# An antibody Fv against a DUF4157 domain-containing protein

The surface this antibody covers is mostly helical and rich in arginine, with the target's C-terminal tail along one edge. The target is a DUF4157 domain-containing protein from a Gemmatimonadota bacterium. Every structure and binding outcome described here is computed, not measured.

Target sequence: MTLIGRAVDLVFGRRIEPPKHLPAEAVPEGVVLREGRLVPAIGGMLARMRGPAAAVTLRRTIVVYPGVRLTERLLAHELAHVRQWQADPLFPVRYSVETLRRGYRGNRYERQAREEETSPTHSRGPEKTL

Starting Fv: VH: EVQLVESGPALVKPTQTLTLTCSFSGFSLSTSALDISWIRQPPGKALEWLALINLNDESDYITYSSSLKTRLTISKDTSKSQVVLTMTNMDPVDTATYYCAREVILDRNGLQLIDLWGRGTLVTVSS VL: QPVLTQPPSASGTPGQRVTISCSGSSSNILLGGVSWYQQVPGTAPKLLIYGNSNRPSGVPDRFSGSKSATSASLAISGLQSEDEADYYCAAEDVLSAAVRVFGGGTKLTVL

Predicted structure:
């Protein structure tokens, strides 16, 4: 393992395979799963949680805190963030401004991700106008 | 049928407190993030956004217009399908048509906009 | 004072194309999504355009929207007498906490 590879693993966690309890197609192609403590700890702190977040999404990488079971519900939540990252290059800035405005739970992107927990389809959410 | 209906007094005296109720119907709260906002329009003048509250979740996520926030209180009662706006210390310049409106969040970019307005209720502030 | 600047009036004859401008700033039109509302006198505003250029179902395709930098534009082609109304642009201001800002409105007269 290279020195750069060790630094990536220390910061972003080790790459892991999709858990066997999930359907084979549950994790889309191009999405990377990692297990690590640092990124979820920072996420939990920024969201004012008692401890680390269960998972944090950075672009197409989902970093799961060690010992957390990656359920279909949690995966659906984090995959919503993958799609939000894909839709807008300014997503991290907009997410941060939204969190300052409304807090973590009232953040519109977190509200959308929670909607996906109850509707695990891969389709885009329907447009509401009309 | 989706509807928003404003109700409240047509006449308020200066210094009194205005209470407006928005009754909403015809849409589900369980599948999409929805907010209710209040907007006013003084006669012959531009629209002015006042306040916003979420309909989904038991917790309240509220935002007020910065210029009016000391005078405004917004609350919801989803069991009655109502949102209530209270505005203190009314003045003749607050004479306006008051609208409630539905705001939707449409896509992964977090695009949020008003997609439906109530019919409005005219509130006159006069001695 | 409205945050977004619109001309106070516009006019055209039936069949013509009319444009209505909306000028804002980096914190609203540039970074936020632009919406347009039509208000026929005595009625509530109605959504015409959202997300800069999208039409909701039921809005005729002769209404179109565009955005360039800190300016947005509503175009009405094939002008009709029923298009006589007030038109407002709106945007979310990303620097203010969830504050939606409006233009001063443009009164469109069909001659």
């Amino acid at each position: 393992m290279t020195l750069i590879g060790r630094a990536v693993d220390l910061v972003f966690g080790r790459r892991i395979e999709p858990p066997k309890h999930l359907p084979a197609e549950a994790v889309p192609e191009g999405v990377v799963l990692r297990e690590g403590r640092l990124v979820p700890a920072i996420g939990g702190m920024l969201a004012r949680m008692r401890g680390p977040a269960a998972a944090v999404t950075l672009r197409r990488t989902i970093v799961v805190y060690p010992g957390v079971r990656l359920t279909e519900r949690l995966l659906a939540h984090e995959l919503a963030h993958v799609r939000q990252w894909q839709a807008d290059p300014l997503f991290p800035v907009r997410y941060s401004v939204e969190t300052l405005r409304r807090g973590y739970r009232g953040n519109r992107y977190e509200r959308q991700a929670r909607e996906e927990e109850t509707s695990p389809t891969h389709s885009r959410g329907p447009e509401k106008t009309l | 049928e989706v509807q928003l209906v404003e109700s409240g007094p047509a006449l308020v005296k200066p210094t009194q407190t205005l209470t407006l109720t928005c009754s909403f119907s015809g849409f589900s709260l369980s599948t999409s993030a929805l907010d209710i906002s209040w907007i006013r329009q003084p006669p012959g003048k531009a629209l002015e956004w006042l306040a916003l509250i979420n309909l989904n979740d038991e917790s309240d996520y509220i935002t007020y217009s910065s210029s009016l926030k000391t005078r405004l209180t917004i609350s919801k009662d989803t069991s009655k399908s109502q949102v209530v706006l209270t505005m203190t210390n009314m003045d003749p310049v607050d004479t306006a048509t008051y609208y409630c409106a539905r705001e939707v969040i449409l896509d992964r970019n977090g695009l949020q906009l008003i997609d439906l307005w109530g019919r409005g209720t005219l509130v006159t502030v006069s001695s | 004072q409205p945050v977004l600047t619109q001309p106070p009036s516009a006019s055209g004859t039936p069949g013509q194309r009319v444009t209505i401008s909306c000028s804002g700033s980096s914190s609203n039109i540039l970074l936020g999504g632009v919406s347009w509302y039509q208000q026929v006198p005595g009625t509530a505003p109605k959504l015409l355009i959202y997300g800069n250029s999208n039409r909701p179902s039921g809005v005729p395709d002769r209404f179109s929207g565009s955005k360039s930098a800190t300016s947005a534009s509503l175009a009405i082609s094939g002008l009709q007498s029923e298009d006589e109304a007030d038109y407002y642009c709106a945007a979310e201001d990303v620097l203010s906490a969830a504050v939606r800002v409006f233009g001063g409105g443009t009164k469109l007269t069909v001659l």

Binder residues are marked HC (heavy chain) or LC (light chain) and numbered sequentially along each chain. Each mutant is made from, and compared with, the incumbent: the best design so far.

## LC CDR3 and the surrounding loops

Does LC A97E make the binder stick better in the model? No, predicted binding stays roughly where it was. The CDR3 alanine rests against target R101, whereas the glutamate finds no lasting partner despite its complementary charge. Contacts appear elsewhere, including HC L52 against target R102, but the starting design remains the incumbent.

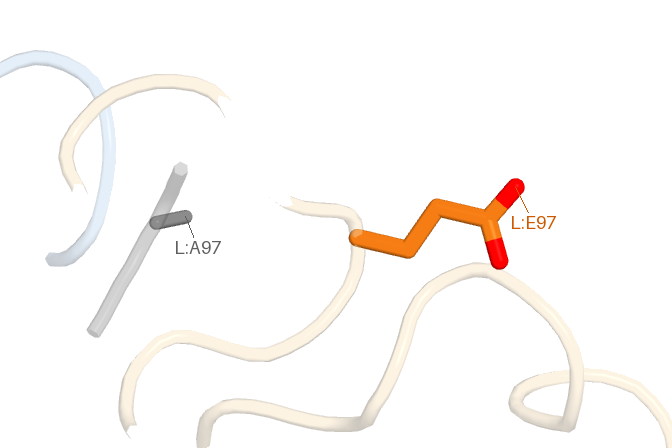
LC A97E, with the old binder overlaid on the new pose, the old side chain gray and the new orange; target residues, blue in close-ups, are too distant to appear here. Throughout, dashed lines are the polar contacts of just the one model drawn; the text follows the consensus of the predictions, so the two can differ.

Which way does predicted affinity move with HC D57N + HC G110D + LC E92N + LC L95I? Sharply downward. In the incumbent, HC D57 and LC E92 form salt bridges with target R114 and R108 respectively, HC G110 has a backbone hydrogen bond to target R108, and LC L95 grazes target R101. The mutant cannot be placed reliably. Neutralizing two acids that face arginines is a plausible cause, though no substitution is tested alone.

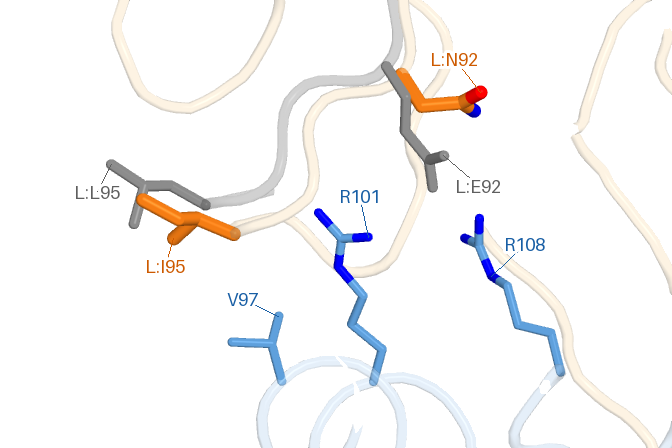
LC L95I and LC E92N, overlaid on the earlier pose, with target V97, R101 and R108.

True or false: LC V94S boosts predicted affinity. False; it stays about level. The CDR3 valine only brushes target R94 and V97, and serine makes similarly faint contact with target V97 and R101. There seems to be little packing to lose, and the substitution is not kept.

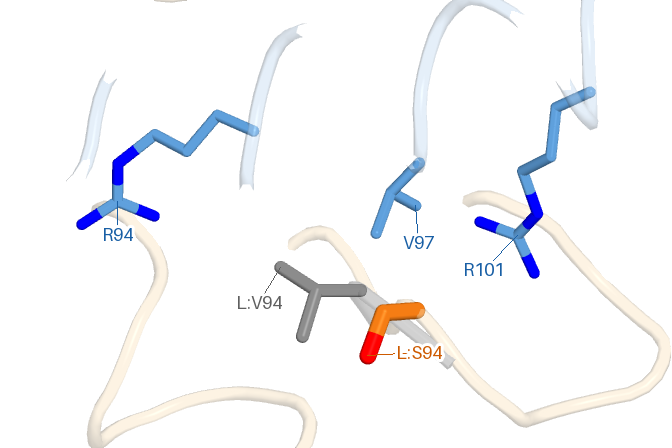
LC V94S beside target R94, V97 and R101.

What verdict does the model give HC L52E + HC L106Y + LC L31W + LC V94E? Unfavourable; predicted binding falls steeply. HC E52 forms a salt bridge with target R102, HC Y106 extends its packing from target K128 to L130, and LC E94 settles against target V97. However, LC W31 loses the backbone hydrogen bond to target R94, and the salt bridges from HC D35 to target R102 and HC D57 to target R114 disappear. These losses may outweigh the gains, and the starting design stays.

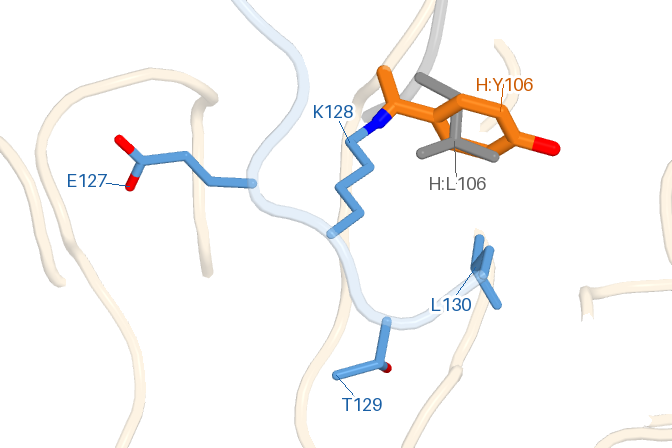
HC L106Y with target E127, K128, T129 and L130.

## Around target R94 and R102

Is LC L31Y expected to give a tighter grip? Yes, predicted binding improves, and this mutant becomes the incumbent. Tyrosine keeps the backbone hydrogen bond that leucine makes from CDR1 to target R94. Elsewhere, HC L52 gains packing with target R102, and LC V99 replaces LC A97 against target R101. An aromatic ring can lie favourably along an arginine, but the unchanged local bond does not itself explain the gain.

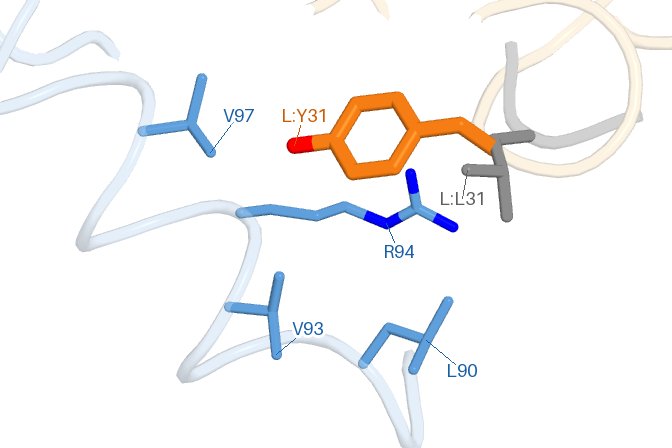
LC L31Y among target L90, V93, R94 and V97.

In which direction does LC G32E take computed affinity? Downward. This CDR1 glycine hardly reaches target R94, while glutamate forms a salt bridge with it. Meanwhile, HC D35 and HC L52 lose their contacts with target R102, and HC L34 loses its backbone hydrogen bond to target R111. The new pairing may come at the expense of the heavy chain's fit, so glycine stays.

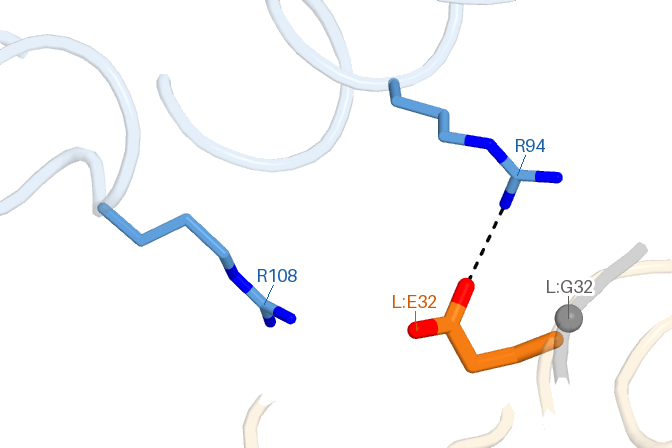
LC G32E with target R94 and R108.

True or false: HC L52F raises modelled affinity. False; it drops a long way. Phenylalanine at this CDR2 position lies against target R102, as leucine does, but the binder shifts. Backbone hydrogen bonds from HC L34, HC Y61 and HC L106 to target R111, R102 and Q112, respectively, are lost. The ring is probably too bulky for the incumbent's arrangement.

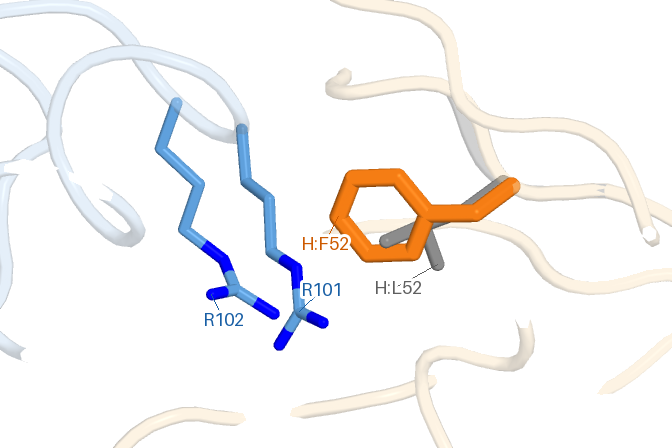
HC L52F near target R101 and R102, with the old binder overlaid on the new pose.

How would you judge LC Y31L + LC G32D + LC S57F + LC S96A? Unfavourable; predicted binding is much weaker. LC L31 retains the backbone bond to target R94, LC positions 32 and 57 still only skim target R94 and L130, and LC A96 loses a faint contact with target R101. Several heavy-chain contacts with target R102 and R111 also go. Undoing the helpful tyrosine probably contributes, although its share cannot be separated.

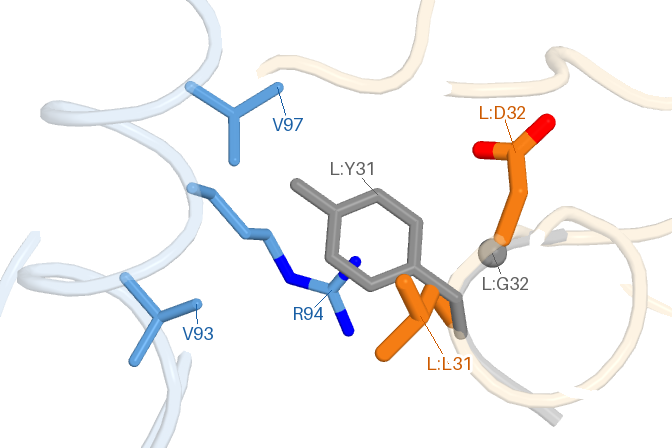
LC Y31L and LC G32D beside target V93, R94 and V97.

Does HC L52S help the binder hold on in the model? No, predicted binding becomes far worse. Serine gives up leucine's packing against target R102, and hydrogen bonds from HC Y61 to target R102 and HC N56 to target R111 vanish. A new salt bridge between HC R108 and target E127 does not compensate. Together with the phenylalanine result, this suggests the position needs enough reach without excess bulk.

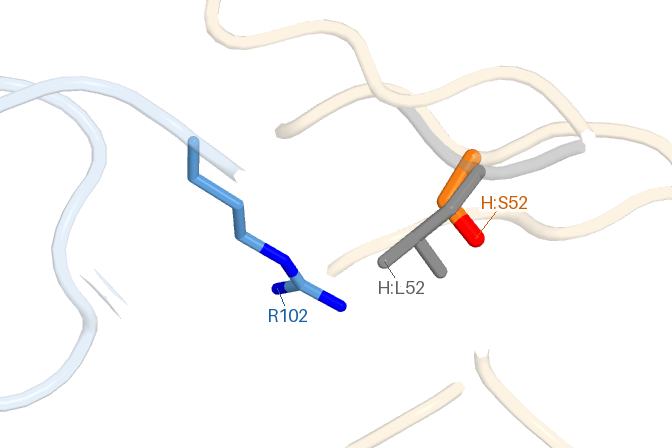
HC L52S with target R102.

## The CDR3 loops and the target's tail

Where does predicted affinity go with HC D107N + HC Q112E + LC P56L + LC V99P? Down. HC position 107 trades its salt bridge with target R124 for a backbone bond to target Q112 and packing with target K128. HC E112 turns packing against target R108 into a salt bridge. LC position 56 remains marginal at target L130, and LC P99 loosens the contact with target R101. Heavy-chain bonds to target R102 and R111 are again lost, which may explain the decline.

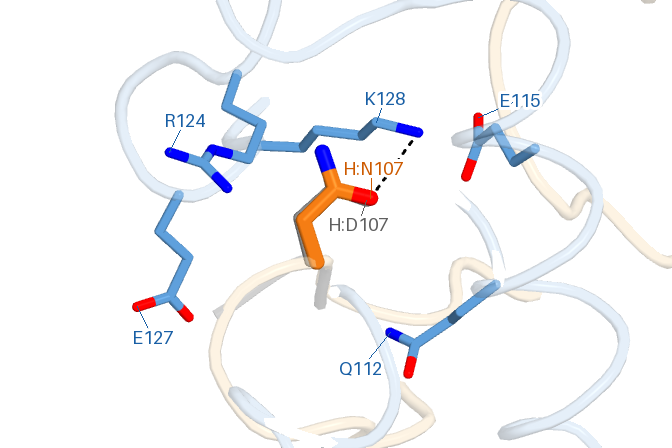
HC D107N with target Q112, E115, R124, E127 and K128.

True or false: LC D93R strengthens computed binding. False; it weakens greatly. The CDR3 aspartate makes a backbone hydrogen bond to target R101, whereas the arginine mutant has no dependable binding position. Reversing the charge beside so many target arginines probably causes repulsion, though a change in loop shape could also matter.

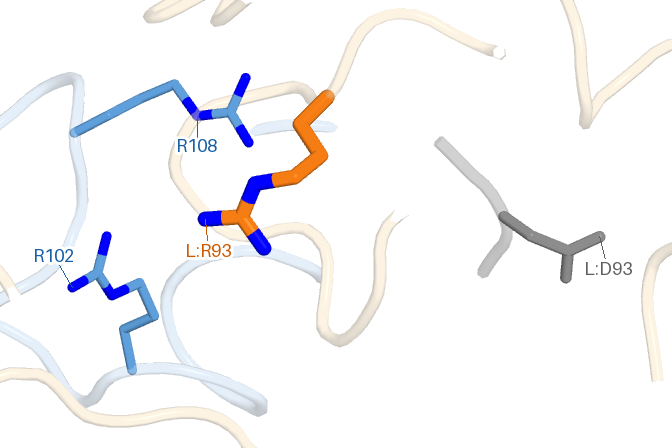
LC D93R, overlaid on the earlier pose, with target R102 and R108.

What is the verdict on HC L111G + HC L113V + LC Y50W + LC D93E? Unfavourable; predicted binding falls far below the incumbent's. Beforehand, HC L113 and the framework residue LC Y50 both press against target L130, HC L111 grazes target R108, and LC D93 bonds to target R101. Afterwards, the model finds no convincing arrangement. Disturbed packing around the tail is one possibility, but the cause is unresolved.

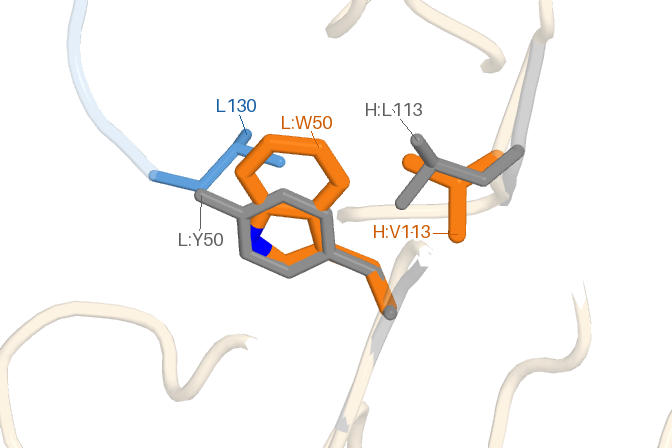
LC Y50W and HC L113V, overlaid on the earlier pose, with target L130.

## The HC loops along the helical face

Should HC Y61R + HC Q112N + HC L113F + LC G32R be expected to bind better? No, predicted binding is far worse. In the incumbent, HC Y61 in CDR2 lies across target R105, G106 and R111 and hydrogen-bonds to target R102 and R114. HC Q112 and HC L113 rest against target R108 and L130, while LC G32 sits near target R94. The mutant's placement is too uncertain to assign contacts. Losing a well-connected tyrosine while adding two positive charges plausibly suits this surface poorly.

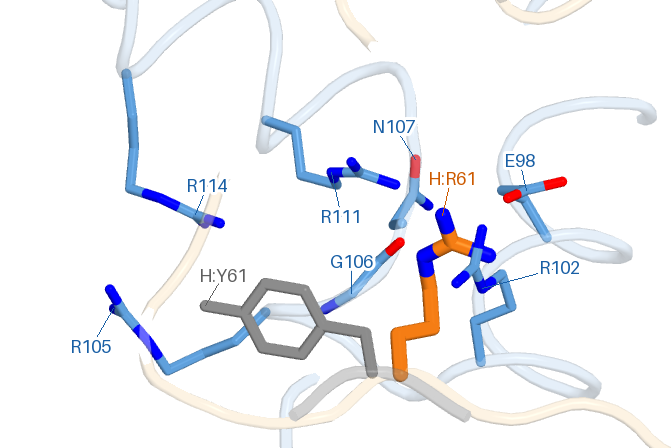
HC Y61R, overlaid on the earlier pose, with target residues including R102, R105, G106, R111 and R114.

Which way does modelled affinity move with HC L52E alone? Hardly at all, so leucine stays. Glutamate replaces packing against target R102 with a salt bridge. LC E92 also pairs with that arginine, but HC D35 and HC Y61 lose their bonds to it, and the exchange appears roughly even. Leucine and glutamate are both medium-sized, which may be why they fare better than serine or phenylalanine.

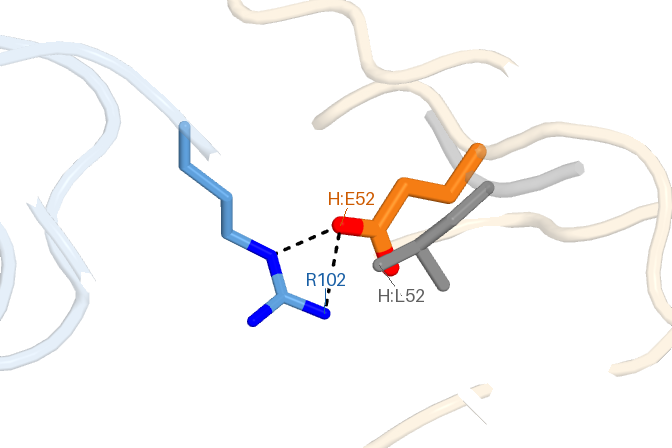
HC L52E with target R102.

True or false: HC A33L + HC I105L + HC R108T + LC V94I boosts predicted affinity. True, it goes up, and this mutant becomes the incumbent. HC L33 in CDR1 extends alanine's packing from target R111 to Q112, while HC L105 in CDR3 keeps the contacts with target R108 and Q112. LC I94 turns a glancing contact with target V97 into packing. HC T108 has no stable partner, but replaces a positive charge that scarcely reached target A87 and E127. Better packing and less repulsion may outweigh two lost hydrogen bonds to target R111, though no single substitution can take the credit.

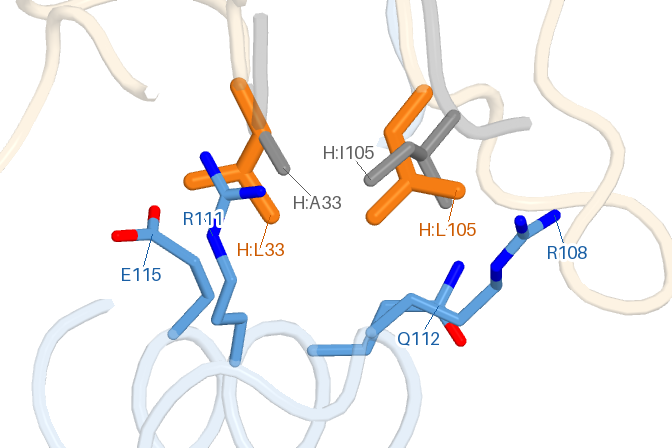
HC I105L and HC A33L with target R108, R111, Q112 and E115.

## The whole interface

The best design carries LC L31Y + HC A33L + HC I105L + HC R108T + LC V94I. Its predicted binding is far better than the starting design's, and its interface is modelled with moderate confidence.

Final Fv: VH: EVQLVESGPALVKPTQTLTLTCSFSGFSLSTSLLDISWIRQPPGKALEWLALINLNDESDYITYSSSLKTRLTISKDTSKSQVVLTMTNMDPVDTATYYCAREVLLDTNGLQLIDLWGRGTLVTVSS VL: QPVLTQPPSASGTPGQRVTISCSGSSSNILYGGVSWYQQVPGTAPKLLIYGNSNRPSGVPDRFSGSKSATSASLAISGLQSEDEADYYCAAEDILSAAVRVFGGGTKLTVL

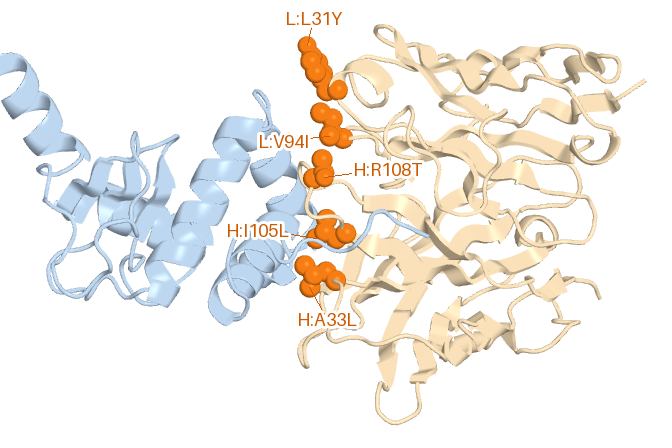
The final complex, with the target pale blue, the binder pale orange and the side chains that differ from the start as orange spheres.

The predictions favour a binder that meets this target's arginines with both acids and packing surfaces. The acids are HC D35 at target R102 and R111, LC E92 at target R108, and HC D107 at target R124. Tyrosine suits LC 31, which in the final design also packs against target R94, and HC Y61 spans target R105, G106 and R111. Leucines at HC 33 and 105 and isoleucine at LC 94 are favoured as a group, along with threonine at HC 108. HC 52 does best with a medium-sized side chain that reaches target R102, while LC D93 and HC G110 supply backbone bonds to target R101 and R108.

The predictions disfavour arginine at LC 93, glutamate in place of LC G32, and a small or aromatic residue at HC 52. A new salt bridge is not enough to raise predicted affinity when it comes with the loss of existing heavy-chain bonds to target R102 and R111.